Mutants of a 68-residue minibinder against holo-[acyl-carrier-protein] synthase

The target is holo-[acyl-carrier-protein] synthase from Candidatus Calescamantes bacterium.

Target sequence: MMVKGVGIDIIRISRVEKVYSTHGERFLKRVFSDEEIRYILRSEAKFLERVASTFSAKEAVFKTIGMKRPIIFREIEIIRKPFPSVRIYGHTKDEALRKGIHQIFVSISHDGDLCITIAIAVG

Starting binder sequence: GEVKETEEDKYFDTLEEAKAFIKKVKEEADGEVDLTTMEDGRFLFALIDVFNPEGQRVQDIKVVYNEN

This is the structural model for those sequences.
């Protein structure tokens, strides 16, 4: 197993709050899968943290692949249950496979308003 | 009554093109525009709600740029 890419992303939860306060659930539906939304909605207390961390995780994963075109958020799905995992679909999956990437790991941490995600793509 | 809205994903190769598109949307709108942007110099994510003069949303635009 060889490391094929590393991605890191930092996001402020307050930036995500601004997007959500302006666009409401449209923001969620434009970025997240139904499964991701179910996870996000399971805790009112952690709602914004979960939105931010899931968004940030998608960005971190995207960076591990090094694609020439911009991120397609729905093609990168962050699954938290039963165990943390990353699912890749469509053109994003094709590109990852072409680069020898067979699995991507993520680790997410937050402190106060900051959420940090690291992603490691392996082959 | 409800007005049909268009849902669009717009992807750009350069930040300049992405920002020019956003400017064009704002200039061409007949009503209000709700715009938010998350940007860090290598990445731009924007959501744009475009409303008609009656206050109904008629466009739902997502704009994405990533430097590679």
């Amino acid at each position: 197993m060889m490391v094929k890419g590393v991605g890191i992303d930092i996001i402020r939860i307050s930036r995500v709050e601004k997007v959500y306060s302006t666009h409401g659930e449209r923001f969620l539906k434009r970025v997240f899968s139904d499964e991701e939304i179910r996870y996000i909605l399971r805790s009112e207390a952690k709602f914004l943290e979960r939105v931010a961390s899931t968004f940030s995780a998608k960005e971190a994963v995207f960076k591990t692949i090094g694609m020439k075109r911009p991120i397609i958020f729905r093609e990168i799905e962050i699954i938290r249950k039963p165990f943390p995992s990353v699912r890749i679909y469509g053109h994003t999956k094709d590109e990852a496979l072409r680069k020898g990437i067979h699995q991507i790991f993520v680790s997410i941490s937050h402190d106060g308003d900051l959420c940090i995600t690291i992603a490691i793509a392996v082959g | 009554g409800e007005v049909k809205e268009t849902e669009e994903d717009k992807y750009f190769d350069t930040l300049e093109e992405a920002k020019a598109f956003i400017k064009k949307v704002k200039e061409e709108a007949d009503g209000e525009v709700d715009l938010t942007t998350m940007e860090d110099g290598r990445f731009l994510f924007a959501l744009i709600d475009v409303f008609n003069p009656e206050g109904q949303r008629v466009q739902d635009i997502k704009v994405v740029y990533n430097e590679n």

All structures and binding changes described here are computational predictions, not experimental observations.

D49E is predicted to bind far more weakly than the template, meaning the best design so far, here the starting binder. On binder strand 3, Asp49 hydrogen-bonds to the target's His23 and forms a salt bridge with its Arg26. Glutamate keeps the charge but reaches farther, which may disturb these contacts in this template. The mutant has no reliable modelled placement on the target, so the cause is uncertain.

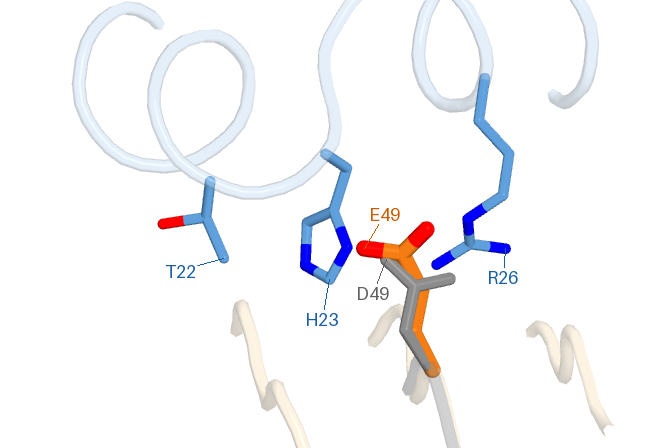
D49E overlaid on the template's pose near target Thr22, His23 and Arg26, with the old side chain gray, the new one orange and target residues blue. In every panel, a dashed line is a polar contact in that particular model; only those that persist from model to model count as bonds in the text.

The combination E7N, F43K, I61W and N66Y is a large predicted loss for binding. Binder Glu7, on strand 1, pairs with target Arg30, while Phe43, on strand 3, lies against target Phe55, Glu59 and Phe73. On binder strand 4, Ile61 only grazes target Arg30, and Asn66 hydrogen-bonds to the backbone of target Ile71. A lysine beside aromatic rings could be costly, but no clear complex emerges and no single mutation can be blamed.

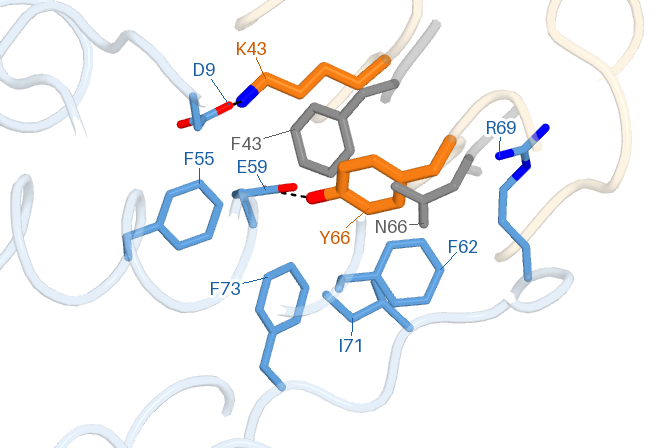
N66Y and F43K, with target Phe55, Glu59, Phe62, Ile71 and Phe73.

With L47T in place, predicted binding falls sharply. Binder Leu47, on strand 3, rests against target His23 and Phe27 and makes a backbone hydrogen bond to that histidine. The mutant's position on the target is unresolved, but the shorter, more polar threonine probably cannot cover this patch.

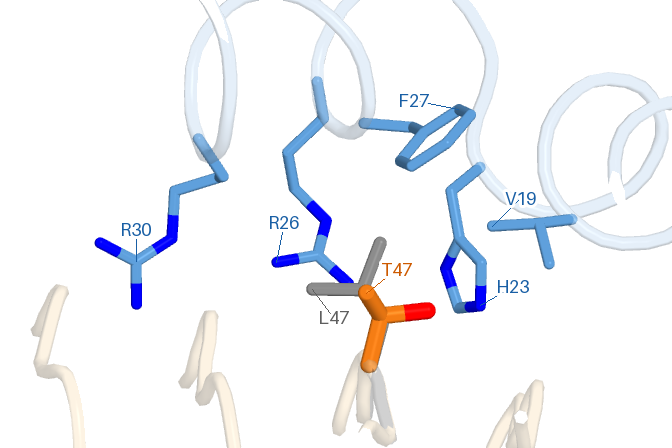
L47T overlaid on the template's pose, near target His23 and Phe27.

Carrying F12L, F43H, L47V and Y65L, the binder is expected to attach much less firmly. Binder Phe12 (strand 1) and Tyr65 (strand 4) merely brush target Pro70. The other mutations make position 43 more polar and position 47 shorter, both facing target phenylalanines. These seem the likelier causes, though there is no dependable model of the complex to check.

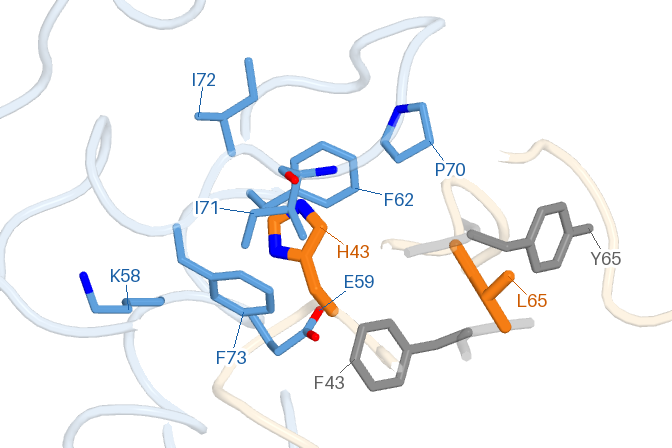
F43H and Y65L overlaid on the template's pose, near target Glu59, Pro70 and Phe73.

Relative to the template, E7P, E8P, F45D and D49N make a far poorer predicted binder, with no settled binding mode. Binder Phe45, on strand 3, sits among target Phe27, Val31, Phe55 and Phe73, a hydrophobic cluster ill suited to aspartate. The prolines may distort strand 1, where the backbone of binder Glu8 bonds to target Arg30, and Asn49 lacks the charge that paired with target Arg26. Any of these could contribute.

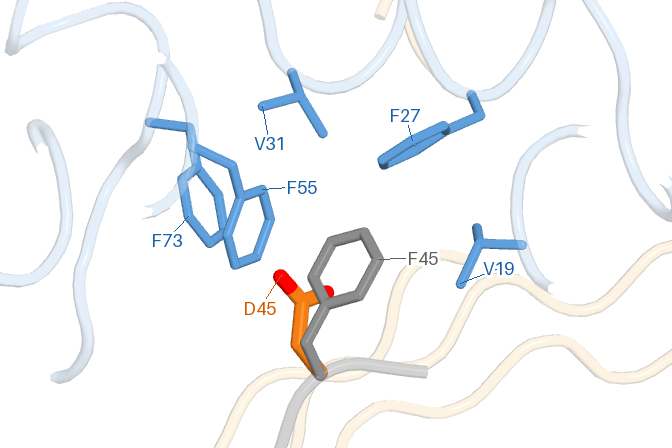
F45D overlaid on the template's pose, among target Phe27, Val31, Phe55 and Phe73.

M38R, compared with the template, gives much weaker predicted binding. Binder Met38, on strand 2, nestles against target Arg15, Val16, Val19 and Phe55. Arginine would bring a positive charge into a largely nonpolar site beside another arginine, which may be why the mutant cannot be placed with confidence.

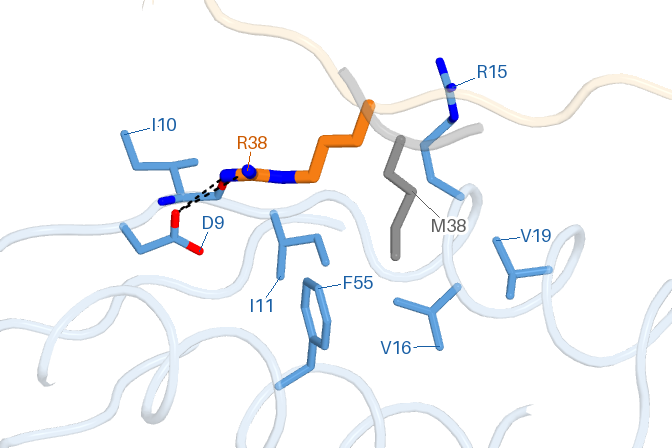
M38R, with target Arg15, Val16, Val19 and Phe55.

The set Y11M, L47E and N68K is a major loss for computed binding. Binder Tyr11, on strand 1, covers target Pro70 and Ile72, and the binder's terminal Asn68 touches target Lys68. The mutations remove that ring, set a lysine beside a lysine and direct a carboxylate toward target Phe27. Each is plausibly unfavorable, but no trustworthy structure results, and the starting binder remains the template.

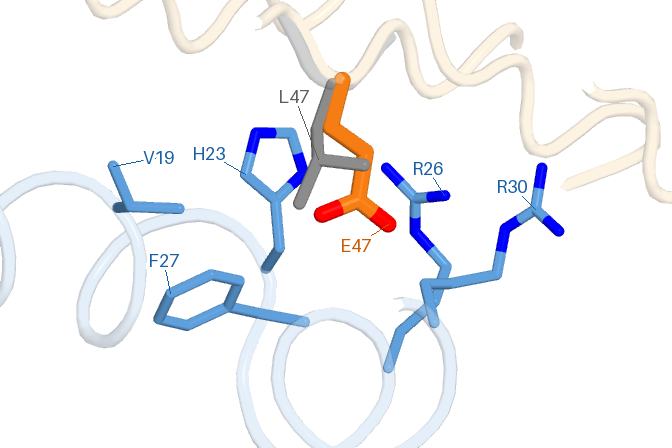
L47E overlaid on the template's pose, near target His23, Arg26 and Phe27.

With K62M in place, predicted binding rises. Binder Lys62, on strand 4, hydrogen-bonds to the backbone of target Arg30 but also holds a positive charge close to that arginine. Methionine gives up the bond, stays against the arginine and reaches target Phe73. Relief of repulsion and added nonpolar contact probably outweigh the lost bond. This mutant becomes the template.

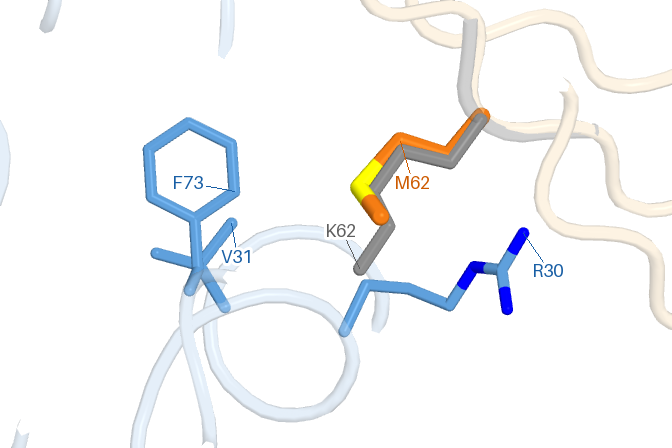
K62M, with target Arg30, Val31 and Phe73.

Carrying D40K, F43L, L47M and N66S, the binder is predicted to attach more firmly. On binder strand 2, Asp40 has no stable partner, whereas Lys40 forms salt bridges with target Asp9 and Glu59, bonds to the backbone of target Ile10 and lies against target Ile11. Binder Met47 keeps the leucine's contacts and adds target Val19. Binder Leu43 retains only target Phe55, and Ser66 preserves the bond to the backbone of target Ile71. Matching the target's acidic pair is an attractive explanation, although no mutant tests it alone. All four mutations enter the template.

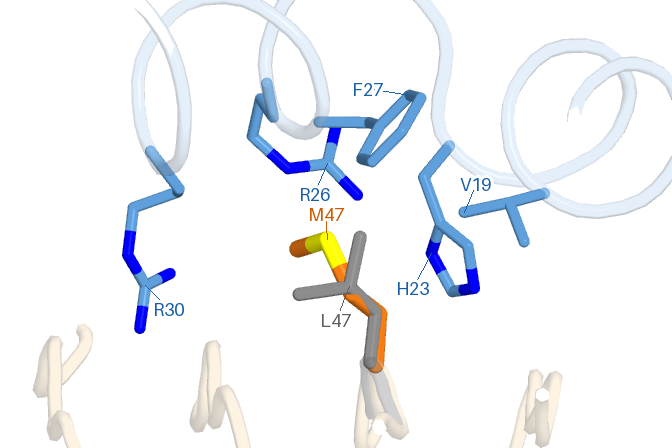
L47M, with target Val19, His23 and Phe27.

Relative to this template, E8D, M47L and M62Y make a much poorer binder in the prediction. Binder Asp8 loses the backbone bond to target Arg30, the restored Leu47 no longer reaches target Val19, and Tyr62 leans on the arginine as methionine does. Binder Phe45 and Val64 also lose target Phe73, while Leu43 gains it. The bulky tyrosine may unsettle this packing, but its effect cannot be separated from the others.

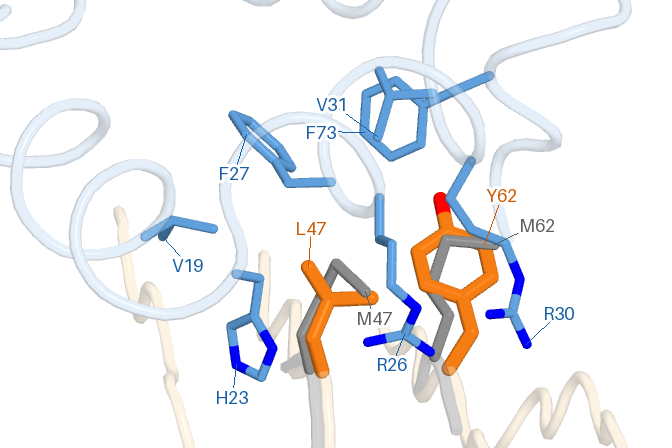
M47L and M62Y, with target Val19, His23, Phe27, Arg30 and Phe73.

The mutant with F12I, D34E, M38F and S66A, set against the template, is far weaker in modelled binding. On binder strand 2, Glu34 loosens the aspartate's contact with target Thr22, while Phe38 meets the same target residues as methionine. Binder Ala66 touches target Phe62 and Ile71 but has no hydroxyl to bond to the latter's backbone, and Ile12 stays peripheral. The missing bond may matter, yet these modest changes do not fully explain so large a drop.

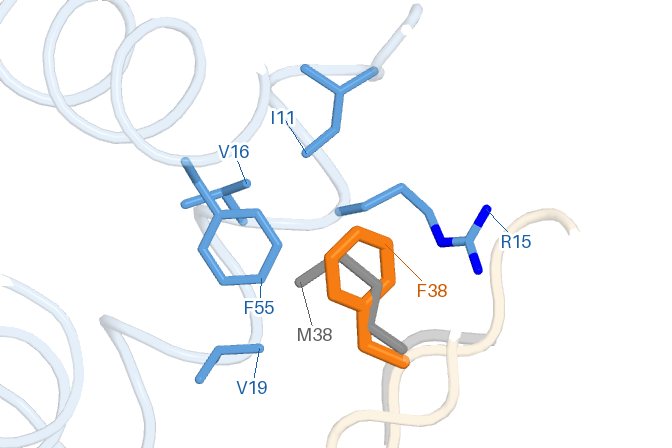
M38F, with target Ile11, Arg15 and Phe55.

Together, E7R, F12V, L35D and K40Y are a large expected loss for binding, and the complex is left undefined. Binder Tyr40 cannot form the lysine's salt bridges with target Asp9 and Glu59, and Arg7 would face the like-charged target Arg30. Binder Phe12 and Leu35 (strand 2) hardly meet the target, so replacing them might act through the fold instead.

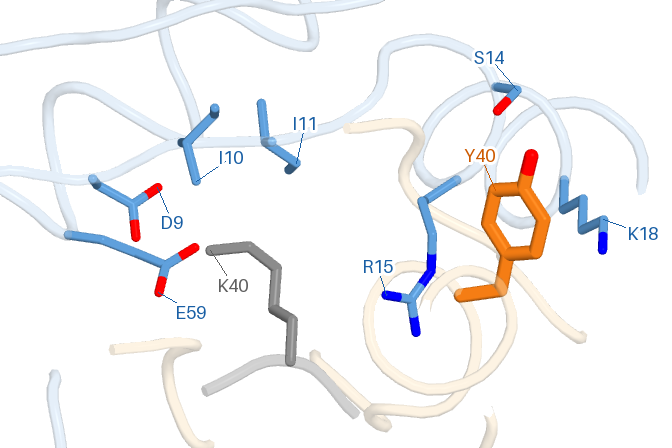
K40Y overlaid on the template's pose, near target Asp9, Ile10, Ile11 and Glu59.

With E7I, T36V and Q59R in place, computed binding rises. On binder strand 2, Val36 gives up the threonine's hydrogen bond to target His23, keeps its packing against target Val19, Thr22 and His23, and adds target Lys18. Binder Ile7 loses the salt bridge to target Arg30, which is evidently dispensable here, and position 59 on strand 4 has no lasting target contact before or after. Better nonpolar packing on the target helix may help, but the contacts do not establish the source of the gain. The three mutations are carried forward.

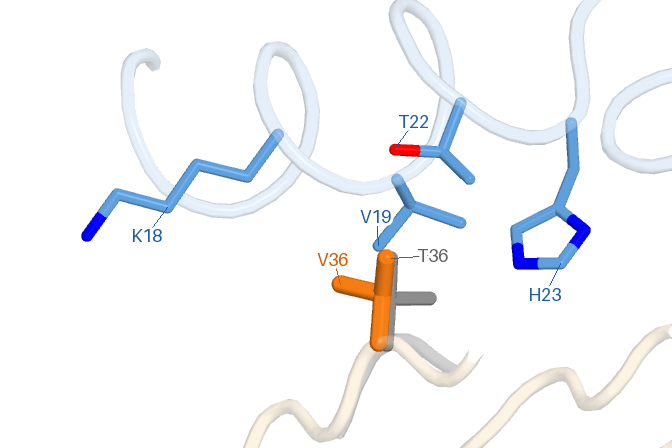
T36V, with target Lys18, Val19, Thr22 and His23.

Carrying V36T, M38L and D49E, the binder is expected to attach about as firmly as the template. Binder Thr36 regains its bond to target His23, and Leu38 trades target Phe55 for Val19. Binder Glu49 holds target His23 but loses Arg26, which now pairs with the binder's Glu5. That substitute salt bridge may help explain why D49E is tolerated here and not in the starting binder. The template is kept.

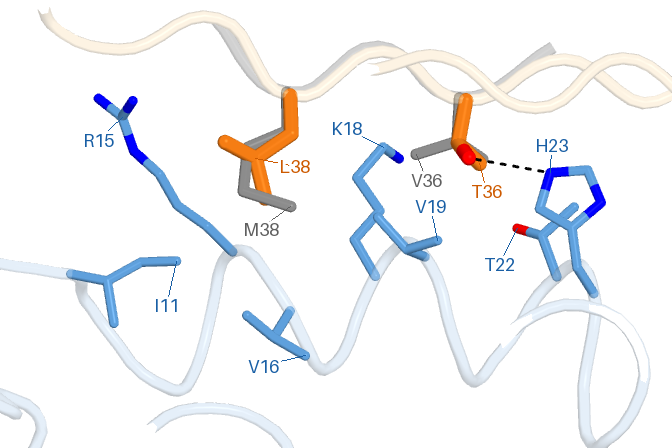
V36T and M38L, with target Arg15, Lys18, Val19, Thr22 and His23.

Relative to the template, V64Y makes a far poorer predicted binder. Binder Val64, on strand 4, abuts target Phe73, and tyrosine keeps that contact while adding target Ile71. However, binder Leu43 loses target Phe55, Ser66 loses its bond to the backbone of target Ile71, and Asn68 parts from target Met67. The large ring appears to push its neighbors away from their partners.

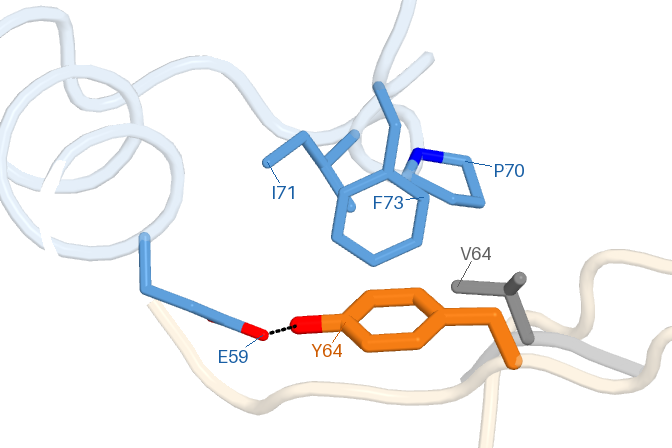
V64Y, with target Pro70, Ile71 and Phe73.

The mutant with V36L, M38L, F45S and I48V, versus the template, shows much weaker predicted binding and no convincing docked arrangement. Binder Ser45 is too small and polar to fill the phenylalanine's place in the target's aromatic cluster, making it the main suspect. The other changes are conservative: binder Leu38 has already appeared in a neutral mutant, Ile48 on strand 3 only skims target His23, and Leu36 stays nonpolar, though it could crowd the target helix.

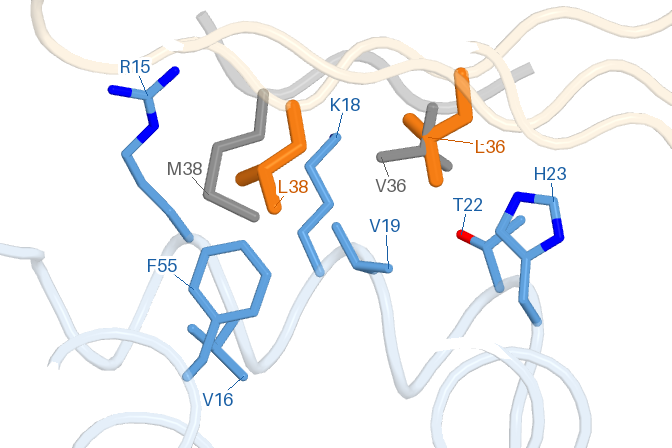
V36L and M38L, with target Arg15, Lys18, Val19, Thr22 and His23.

The trio D13N, K40E and F45I is a steep loss for modelled binding. Binder Glu40 abandons target Asp9 and Glu59 and pairs with target Arg15 instead. Binder Ile45 keeps target Phe55 and Phe73 but misses Phe27 and Val31, and nearby Met47 loses target Val19 and its backbone bond to target His23. Binder Asn13, in a loop, remains marginal. Both the charge reversal and the smaller hydrophobic side chain probably contribute.

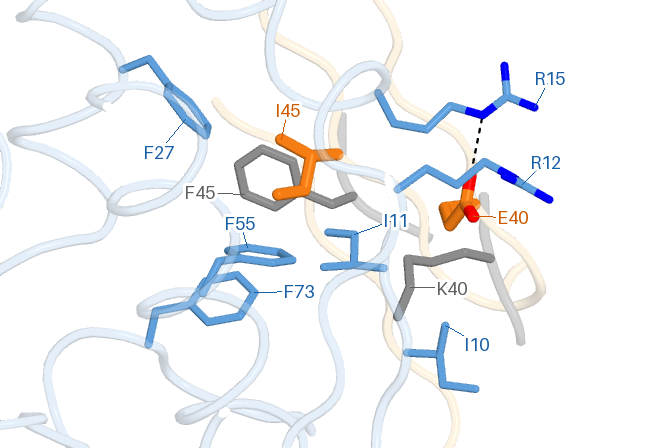
K40E and F45I, with target Arg15, Phe27, Phe55 and Phe73.

With F45S, D60E and S66G in place, predicted binding falls steeply, and the binder finds no well-defined position. The ring at binder position 45 is again removed. Binder Asp60, on strand 4, bridges target Arg26 and Arg30, a geometry glutamate may not reproduce, and Gly66 has no side chain to bond to the backbone of target Ile71. Their separate effects are unknown.

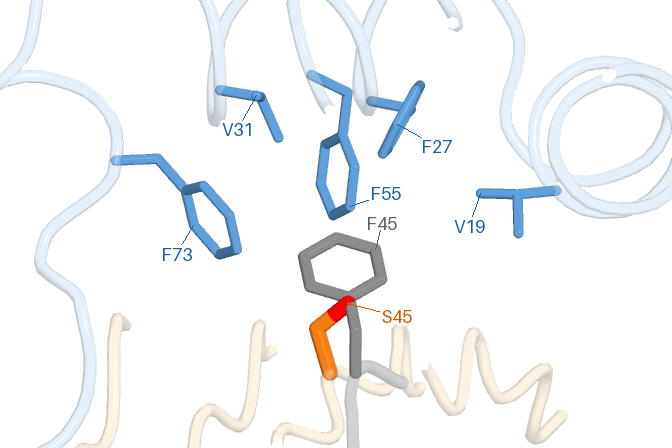
F45S, with target Phe27, Val31, Phe55 and Phe73.

The best design overall carries E7I, T36V, D40K, F43L, L47M, Q59R, K62M and N66S. It is predicted to bind far better than the starting binder, and its interface is modelled with confidence.

Final binder sequence: GEVKETIEDKYFDTLEEAKAFIKKVKEEADGEVDLVTMEKGRLLFAMIDVFNPEGQRVRDIMVVYSEN

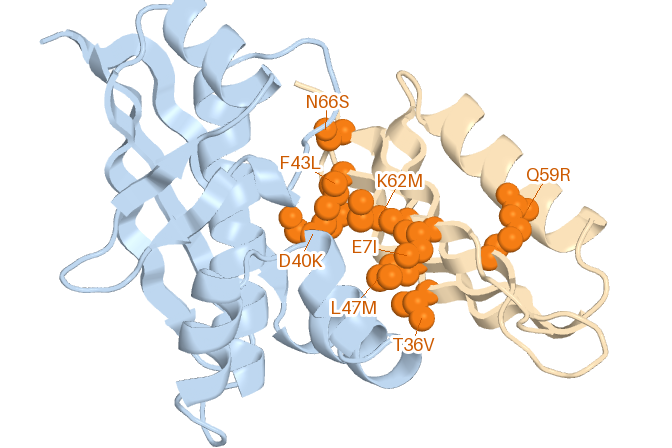
The final complex, with the target pale blue, the binder pale orange and side chains that differ from the start as orange spheres.

The predictions favor a hydrophobic center on the binder's sheet. Phe45 fills the target cluster of Phe27, Val31, Phe55 and Phe73, and every mutant replacing it fares much worse, though always with other changes. Around it, the favored binder has a long nonpolar side chain at 47, leucine at 43, methionine or leucine at 38, valine or threonine at 36, methionine at 62 and a compact valine at 64.

At the rim, the predictions favor complementary polar groups: binder Lys40 for target Asp9 and Glu59, binder Asp9, Asp49 and Asp60 for target Arg26 and Arg30, and a small hydrogen-bond donor at binder position 66 for the backbone of target Ile71. They disfavor arginine at binder position 38, threonine at 47, lysine at 62 and a bulky ring at 64, each compared through a single mutation.